The target is an arylesterase from Gammaproteobacteria.

Target sequence: MSSAFATNVLLLGDSLSAGYGMQASEGWAFKAQKQLQQQFPQFKLLNFSASGETTGGGKARLARLLSKNEVDVLWIELGGNDGLRGYPINTIRNNLSQMITLAKEQGIKVILTEIHIPPSMGKRYTSMFTGLYAKLAEKHQVELMPFFIEEIALDPKLMLPDGIHPNKKAQPIIASQITEYFTEYLQRAGS

Starting minibinder sequence: MELTEEEQRNAPFKLYDFMKEAKDPDLQDEAAEFLLLLNQGGWEGLTPKQKKAIEKFVREHNL

Predicted complex (target, then binder):
Amino acid sequence: MSSAFATNVLLLGDSLSAGYGMQASEGWAFKAQKQLQQQFPQFKLLNFSASGETTGGGKARLARLLSKNEVDVLWIELGGNDGLRGYPINTIRNNLSQMITLAKEQGIKVILTEIHIPPSMGKRYTSMFTGLYAKLAEKHQVELMPFFIEEIALDPKLMLPDGIHPNKKAQPIIASQITEYFTEYLQRAGS
Amino acid sequence: MELTEEEQRNAPFKLYDFMKEAKDPDLQDEAAEFLLLLNQGGWEGLTPKQKKAIEKFVREHNL
């Protein structure tokens, strides 16, 4: 008998996951949860994302979030703000590494979302930044989710005027991508 | 005590900032819970009791 046990995913992300510029019910995270719950009724997304969040900020509050919530999977979508602000690569890597370690020490599975930043930050910095996520995922043996707005960001019709954040039209597209990812993930896990 | 539409839109940002700055763990937990509720379904997804609780919290802490 397949388990009907709840699968609680804590999403710790930034503005991309917090529904910046729209109501939460219009955002991809709300839509994806509803879609996933049709196949996995016990799936629950605990979205603790906040616009402007950094890897340092996420690290600072992770232990308490994990202690106050029942979490099966930690989903990290952080680093974009760090990169846009030009923070040292070692600082970003250490913060993410510490968050991953904290979750794994508690038996919590981790999904790390790859983050891409604009080329305007310079080729050397951008290259080091882009390489960070795959190296962390390999080092810690955790899942790596592709940057889920990569193709969205190429289409100005799907972005807000700031050129950084997806608009309302993008949300169903992102939600479908996320739903597909988690459908495969949850089937692999046998949960 | 009712929040304006602008205050409702800003509440997640203010709760996040408050949660980071708060020294009282119970206040941190309360702000985190309200942030979660707002991220789940927005202001319109809240029950009347949840709306009143958030409005009181926002006013009591000048958010």
């Amino acid at each position: 008998m397949s388990s009907a046990f709840a699968t609680n995913v804590l999403l710790l992300g930034d503005s991309l996951s917090a529904g910046y510029g729209m109501q939460a019910s219009e955002g991809w995270a709300f839509k994806a949860q509803k879609q996933l719950q049709q196949q996995f009724p016990q799936f629950k997304l605990l979205n603790f994302s906040a616009s402007g969040e950094t890897t340092g900020g996420g690290k600072a509050r992770l232990a308490r979030l994990l202690s106050k919530n029942e979490v099966d999977v930690l989903w990290i979508e952080l680093g974009g703000n760090d990169g846009l602000r030009g923070y040292p690569i070692n600082t970003i890597r250490n913060n993410l590494s510490q968050m991953i370690t904290l979750a794994k020490e508690q038996g919590i599975k981790v999904i790390l979302t790859e983050i891409h930043i604009p080329p305007s930050m310079g080729k050397r910095y951008t290259s080091m930044f882009t390489g960070l996520y795959a190296k962390l995922a390999e080092k810690h043996q955790v899942e790596l989710m592709p940057f889920f707005i990569e193709e969205i960001a190429l289409d100005p019709k799907l972005m807000l005027p700031d050129g950084i954040h997806p608009n309302k039209k993008a949300q169903p597209i992102i939600a479908s991508q996320i739903t597909e990812y988690f459908t495969e993930y949850l089937q692999r896990a046998g949960s | 005590m009712e929040l304006t539409e602008e205050e409702q839109r800003n509440a997640p940002f203010k709760l996040y900032d408050f949660m980071k700055e708060a020294k009282d763990p119970d206040l941190q937990d309360e702000a985190a819970e309200f942030l979660l509720l707002l991220n789940q379904g927005g202001w319109e997804g809240l029950t009347p009791k949840q709306k009143k609780a958030i409005e009181k919290f926002v006013r009591e802490h000048n958010l």

All structures and binding outcomes described here are computed predictions, not measurements.

## Pro25→Leu

The first variant swaps Pro25, in the binder's second helix, for leucine. The proline only grazes the target's Arg64. For this variant, the predicted binding affinity improves, and it becomes the parent.

Leu25 packs against Arg64. Although arginine ends in a charge, its stem is hydrocarbon, and the longer leucine probably makes better use of that surface than the compact proline ring does.

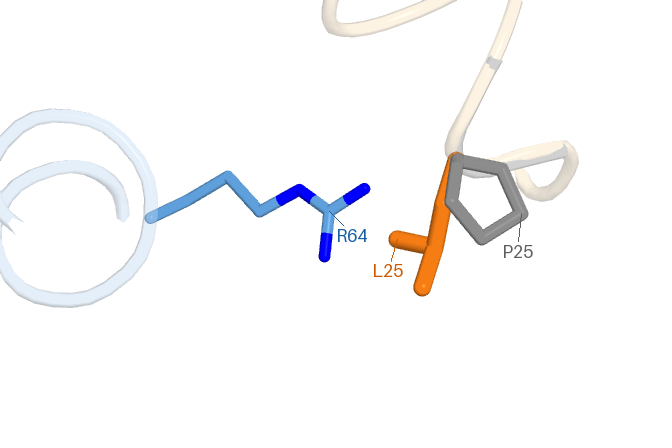
Pro25→Leu beside the target's Arg64, with the old side chain in gray, the new one in orange and the target's residues in blue. Only one of the repeated predictions is pictured each time, with dashes for its possible hydrogen bonds; the text goes by what most predictions agree on, which may be fewer bonds.

## Met19→Ile

Met19, in the binder's first helix, rests against the target's Arg61. Swapping it for isoleucine renders the binder no more or less sticky toward the target in the prediction, and the parent keeps methionine.

Ile19 lies against the same arginine. In this setting, one nonpolar side chain seems able to stand in for another.

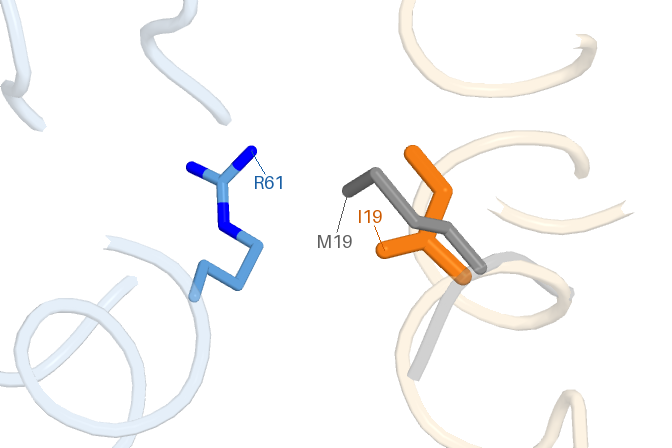
Met19→Ile with the target's Arg61.

## Asp29→Ala

Asp29, in the binder's second helix, forms salt bridges with the target's Arg64 and Lys68 and also packs against the lysine. The binder bearing Asp29→Ala is predicted to stick far worse than the parent, and the swap is dropped.

No reliable bound arrangement emerges. Arg64 and Lys68 lie one turn apart on a target helix, where a carboxylate can reach both, and losing that charge pairing is the likely cause.

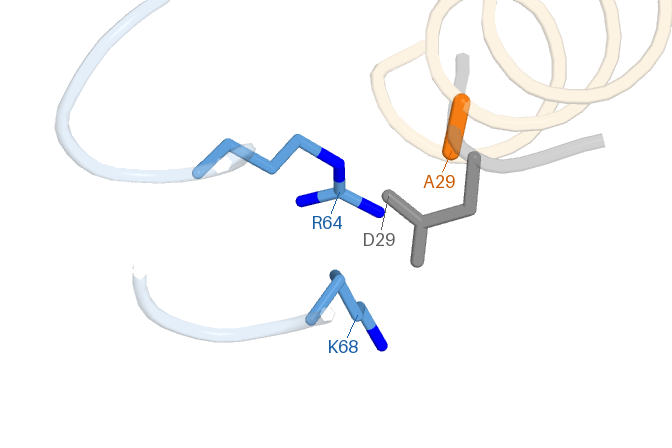
Asp29→Ala with the target's Arg64 and Lys68.

## Tyr16→Leu

In the binder's first helix, Tyr16 lies against Ala50 and Glu53 of a target loop and hydrogen-bonds to the glutamate. With Tyr16→Leu, the computed affinity falls, so tyrosine stays.

Leu16 still touches Ala50 and Glu53 and adds the target's Arg61, while the binder's Lys20 gains a salt bridge to Glu53. The hydrogen bond from position 16 is gone, however. The new contacts apparently cannot replace a broad ring tipped with a hydroxyl.

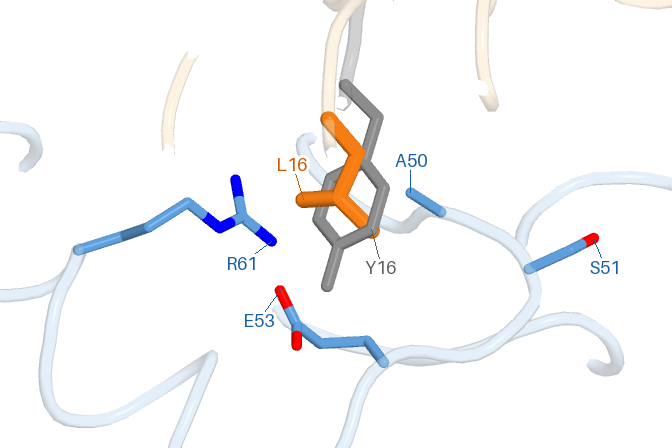
Tyr16→Leu among the target's Ala50, Ser51, Glu53 and Arg61.

## Leu36→Val

Leu36, in the binder's second helix, nestles against the target's Leu46, Asn47 and Phe48, where a strand runs into a loop. For the Leu36→Val variant, the predicted affinity declines sharply, and the parent is unchanged.

The binder has no convincing placement on the target. Valine is nonpolar too, but it is shorter and branches next to the backbone, so it probably cannot fill the space that leucine occupies.

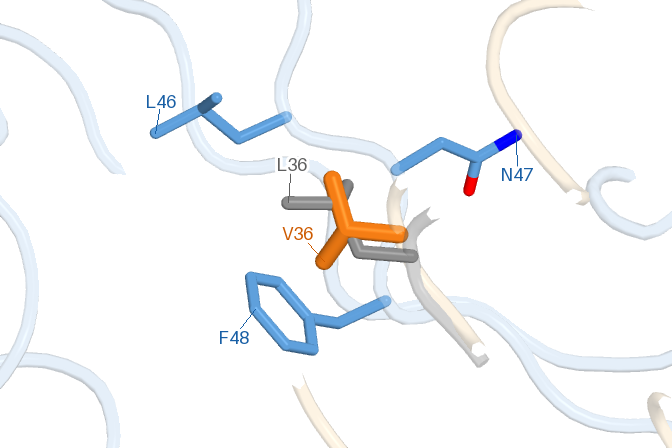
Leu36→Val with the target's Leu46, Asn47 and Phe48.

## Gln40→Ser and Gly41→Gln

The binder's Gln40, in the second helix, hydrogen-bonds to the backbone of the target's Leu45. Gly41, in the loop that follows, brushes the target's Ala24, Ser25 and Phe30. Together, Gln40→Ser and Gly41→Gln render the binder far less sticky in the prediction, and neither is kept.

The modelled complex is too uncertain to read. Serine may be too short to reach the strand, or a side chain at position 41 may crowd the target or strain the loop. The paired swap cannot separate these explanations.

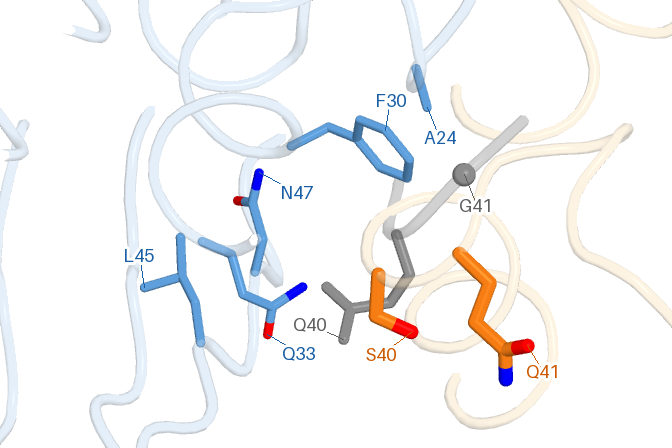
Gln40→Ser and Gly41→Gln near the target's Ala24, Phe30, Gln33, Leu45 and Asn47.

## Leu35→Val

Leu35, in the binder's second helix, makes only glancing contact with the target's Phe48, Ser49 and Arg61. The binder bearing Leu35→Val is expected to stick much worse than the parent, which retains leucine.

No dependable pose is found, and such light contacts hardly explain so large a loss. Valine is less suited to helices than leucine, so the swap may disturb the binder's own structure.

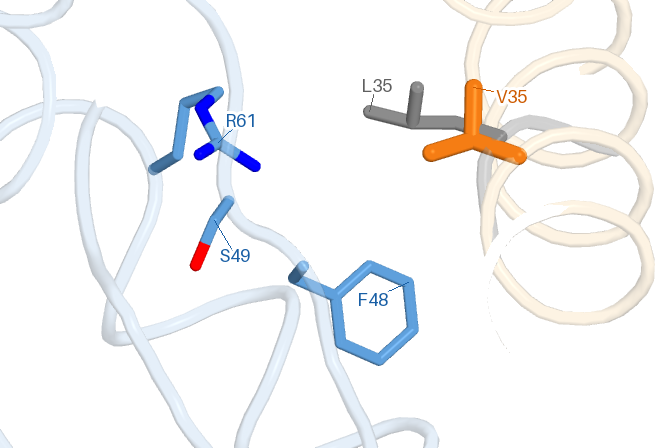
Leu35→Val near the target's Phe48, Ser49 and Arg61.

## Leu36→Phe

This variant puts an aromatic ring in place of the binder's Leu36, which packs against the target's Leu46, Asn47 and Phe48. With Leu36→Phe, the predicted affinity falls steeply, and the swap is discarded.

Phe36 still meets Leu46 and Phe48 but loses Asn47. Since both the smaller valine and the larger phenylalanine fare badly, the site appears to select for shape as well as nonpolar character.

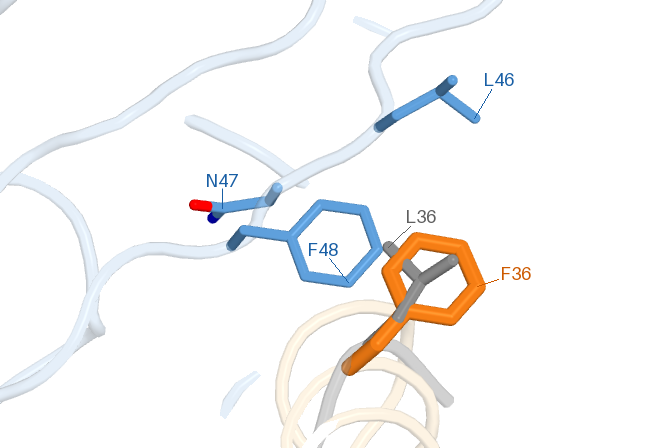
Leu36→Phe with the target's Leu46, Asn47 and Phe48.

## Phe13→Asp and Tyr16→Glu

In the binder's first helix, Phe13 leans on the target's Ser51, while Tyr16 contacts Ala50 and hydrogen-bonds to Glu53. For the variant with Phe13→Asp and Tyr16→Glu, the computed affinity declines greatly, and the parent stands.

The prediction offers no trustworthy complex. The swaps remove aromatic surface and bring negative charge toward a target loop that already carries Glu53. Lost packing and repulsion are both plausible, though neither swap can be singled out.

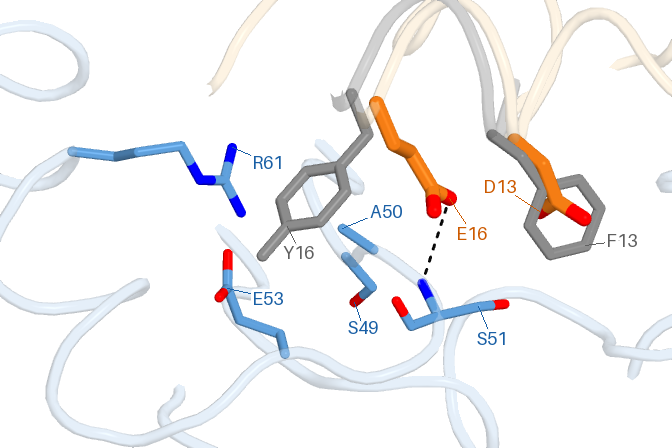
Phe13→Asp and Tyr16→Glu near the target's Ser49, Ala50, Ser51, Glu53 and Arg61.

## Leu25→Asp

The binder's Leu25 lies along the target's Arg64. Swapping it for aspartate renders the binder less sticky in the prediction, so leucine remains.

Asp25 keeps contact with Arg64 and even forms a salt bridge to it. That arginine already pairs with the binder's Asp29, however, and another carboxylate may add too little to repay the loss of bound water and nonpolar surface.

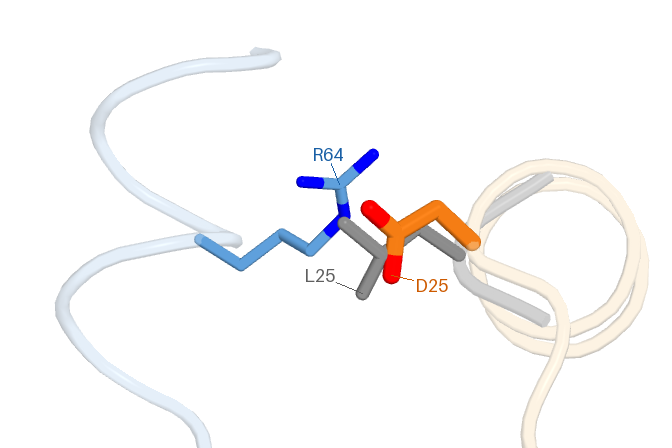
Leu25→Asp with the target's Arg64.

## Met19→Asp

Here aspartate replaces the binder's Met19, which packs against the target's Arg61. The binder bearing Met19→Asp is predicted to stick worse than the parent and is set aside.

Asp19 makes a salt bridge with Arg61, and the binder's Tyr16 now touches that arginine too. As at position 25, nonpolar contact with an arginine seems to be worth more than an opposite charge beside it.

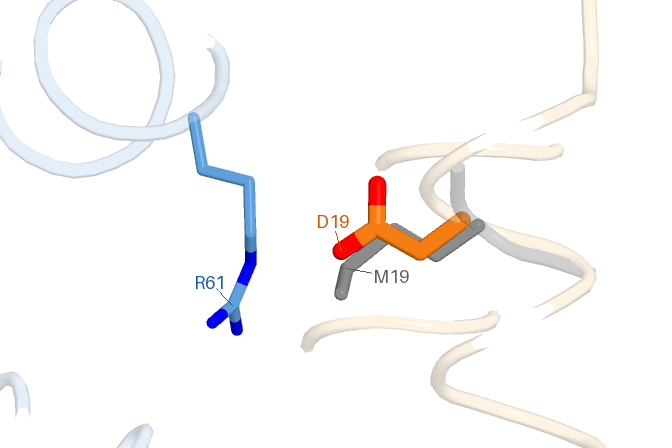
Met19→Asp with the target's Arg61.

## Asn39→Gln

Asn39, in the binder's second helix, packs against the target's Asn47 and hydrogen-bonds to the backbone at Asn47 and Ser49. With Asn39→Gln, the expected affinity falls a long way, and asparagine is retained.

The variant cannot be placed on the target with confidence. Glutamine offers the same amide on a chain one carbon longer. Backbone partners have little freedom to move, so the extra length probably puts the amide out of register.

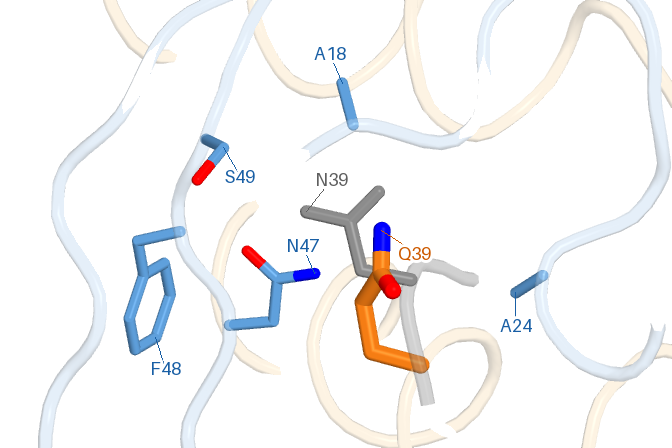
Asn39→Gln near the target's Ala18, Ala24, Asn47, Phe48 and Ser49.

## Phe13→Gln and Ala32→Gln

The binder's Phe13 packs against the target's Ser51, while Ala32, in the second helix, scarcely reaches the target's Phe48 and Leu65. For the variant with Phe13→Gln and Ala32→Gln, the predicted affinity improves, and both swaps pass into the new parent.

Gln13 hydrogen-bonds to the backbone of Ser51. Gln32 hydrogen-bonds to the target's Arg61 and packs against Leu65, apparently spanning a gap that alanine leaves open. Either swap, or both, could account for the gain.

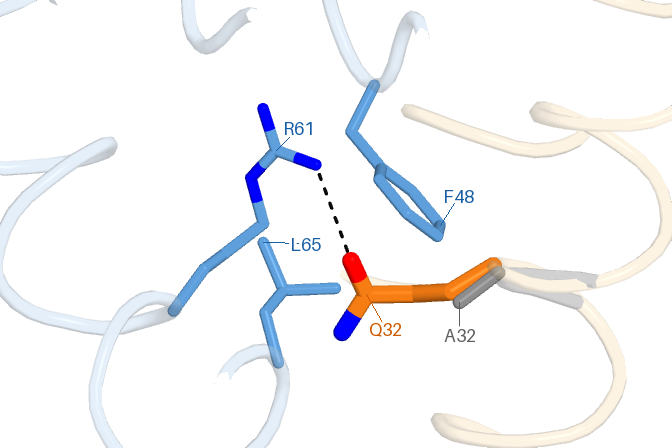
Ala32→Gln with the target's Phe48, Arg61 and Leu65.

## Leu36→Thr

The binder's Leu36, still set against the target's Leu46, Asn47 and Phe48, is now swapped for threonine. This renders the binder much less sticky in the prediction, and the parent keeps leucine.

No credible bound pose results. Threonine shares valine's short, branched shape and adds a hydroxyl, which probably makes it a poor match in both reach and polarity.

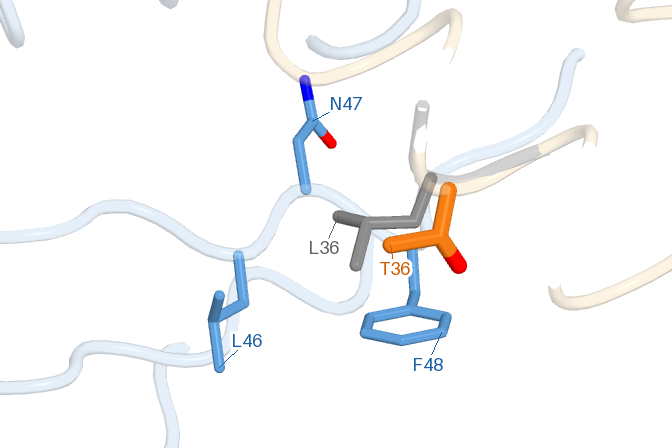
Leu36→Thr with the target's Leu46, Asn47 and Phe48.

## Met19→Ile in the Gln13, Gln32 parent

Isoleucine again replaces the binder's Met19, which rests on the target's Arg61. The binder bearing Met19→Ile is predicted to stick better than the parent and takes its place.

Ile19 packs against Arg61 just as it does in the earlier, neutral variant, so its contacts do not explain the difference. The binder's Gln32 now holds the same arginine and might position it to suit isoleucine, but that is conjecture. A swap is best judged in the sequence that will carry it.

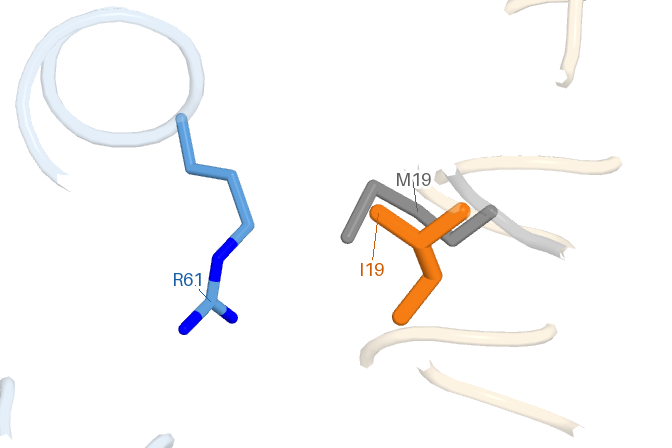
Met19→Ile beside the target's Arg61.

## Asp29→Pro and Asn39→His

The binder's Asp29 pairs with the target's Arg64 and Lys68, and its Asn39 bonds to the target backbone at Asn47 and Ser49. With Asp29→Pro and Asn39→His, the computed affinity falls drastically, and both are rejected.

The bound arrangement is left unresolved. Proline removes the charge and can distort a helix, while histidine changes the size and geometry of the hydrogen-bonding group. Each position also suffers when swapped alone for another residue, so either could be responsible.

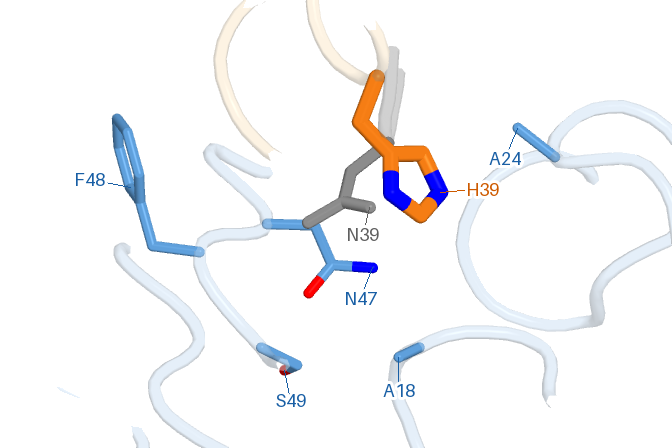
Asn39→His near the target's Ala18, Ala24, Asn47, Phe48 and Ser49.

## Ile19→Glu and Leu36→Ser

The binder's Ile19 packs against the target's Arg61, and its Leu36 against Leu46, Asn47 and Phe48. For the variant with Ile19→Glu and Leu36→Ser, the predicted affinity declines severely, and the parent is kept.

Glu19 forms a salt bridge with Arg61, while Ser36 retains only Phe48. Elsewhere on the binder, Tyr16 gains contact with Arg61, and Gln32 settles against Phe48 but loses its hydrogen bond to Arg61. Earlier variants suggest that both an acid at 19 and a small residue at 36 are costly, though their shares here are unknown.

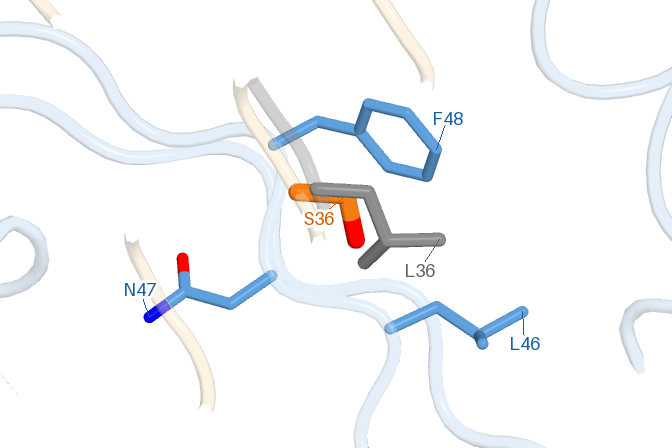
Leu36→Ser with the target's Leu46, Asn47 and Phe48.

## What the predictions favor

The best design carries Phe13→Gln, Met19→Ile, Pro25→Leu and Ala32→Gln. It is predicted to bind far better than the starting minibinder, with a confidently modelled interface.

Final sequence: MELTEEEQRNAPQKLYDFIKEAKDLDLQDEAQEFLLLLNQGGWEGLTPKQKKAIEKFVREHNL

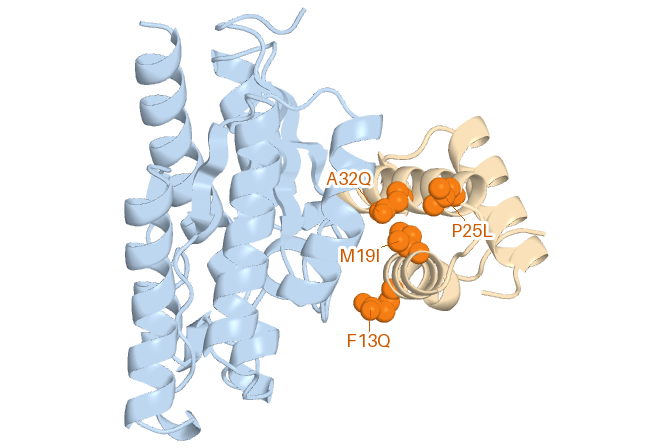
The final complex, with the target in pale blue, the binder in pale orange and the side chains that differ from the start as orange spheres.

Along the target's stretch from Leu45 to Ser49, the predictions favor a precise fit. The binder needs leucine at 36 against Leu46, Asn47 and Phe48, and the short amide of Asn39 for the backbone at Asn47 and Ser49. Gln40, which in the final design bonds to the backbone of both Leu45 and Asn47, is worth keeping along with Gly41, although they are tested only together. Leu35 also matters despite its light contact.

On the target's basic helix, the favored arrangement is aspartate at binder position 29 between Arg64 and Lys68, with nonpolar side chains at 19 and 25 against Arg61 and Arg64. At the target loop, Tyr16 supplies both packing and a hydrogen bond to Glu53. Glutamines at binder positions 13 and 32, supported as a pair, add hydrogen bonds to the target's Ser51 backbone and Arg61.

The predictions argue against removing the charge at 29, lengthening the amide at 39, and putting smaller, polar or aromatic residues at 36. They also argue against adding an acid merely because an arginine is near: at binder positions 19 and 25 the salt bridges form, yet nonpolar packing is predicted to bind better.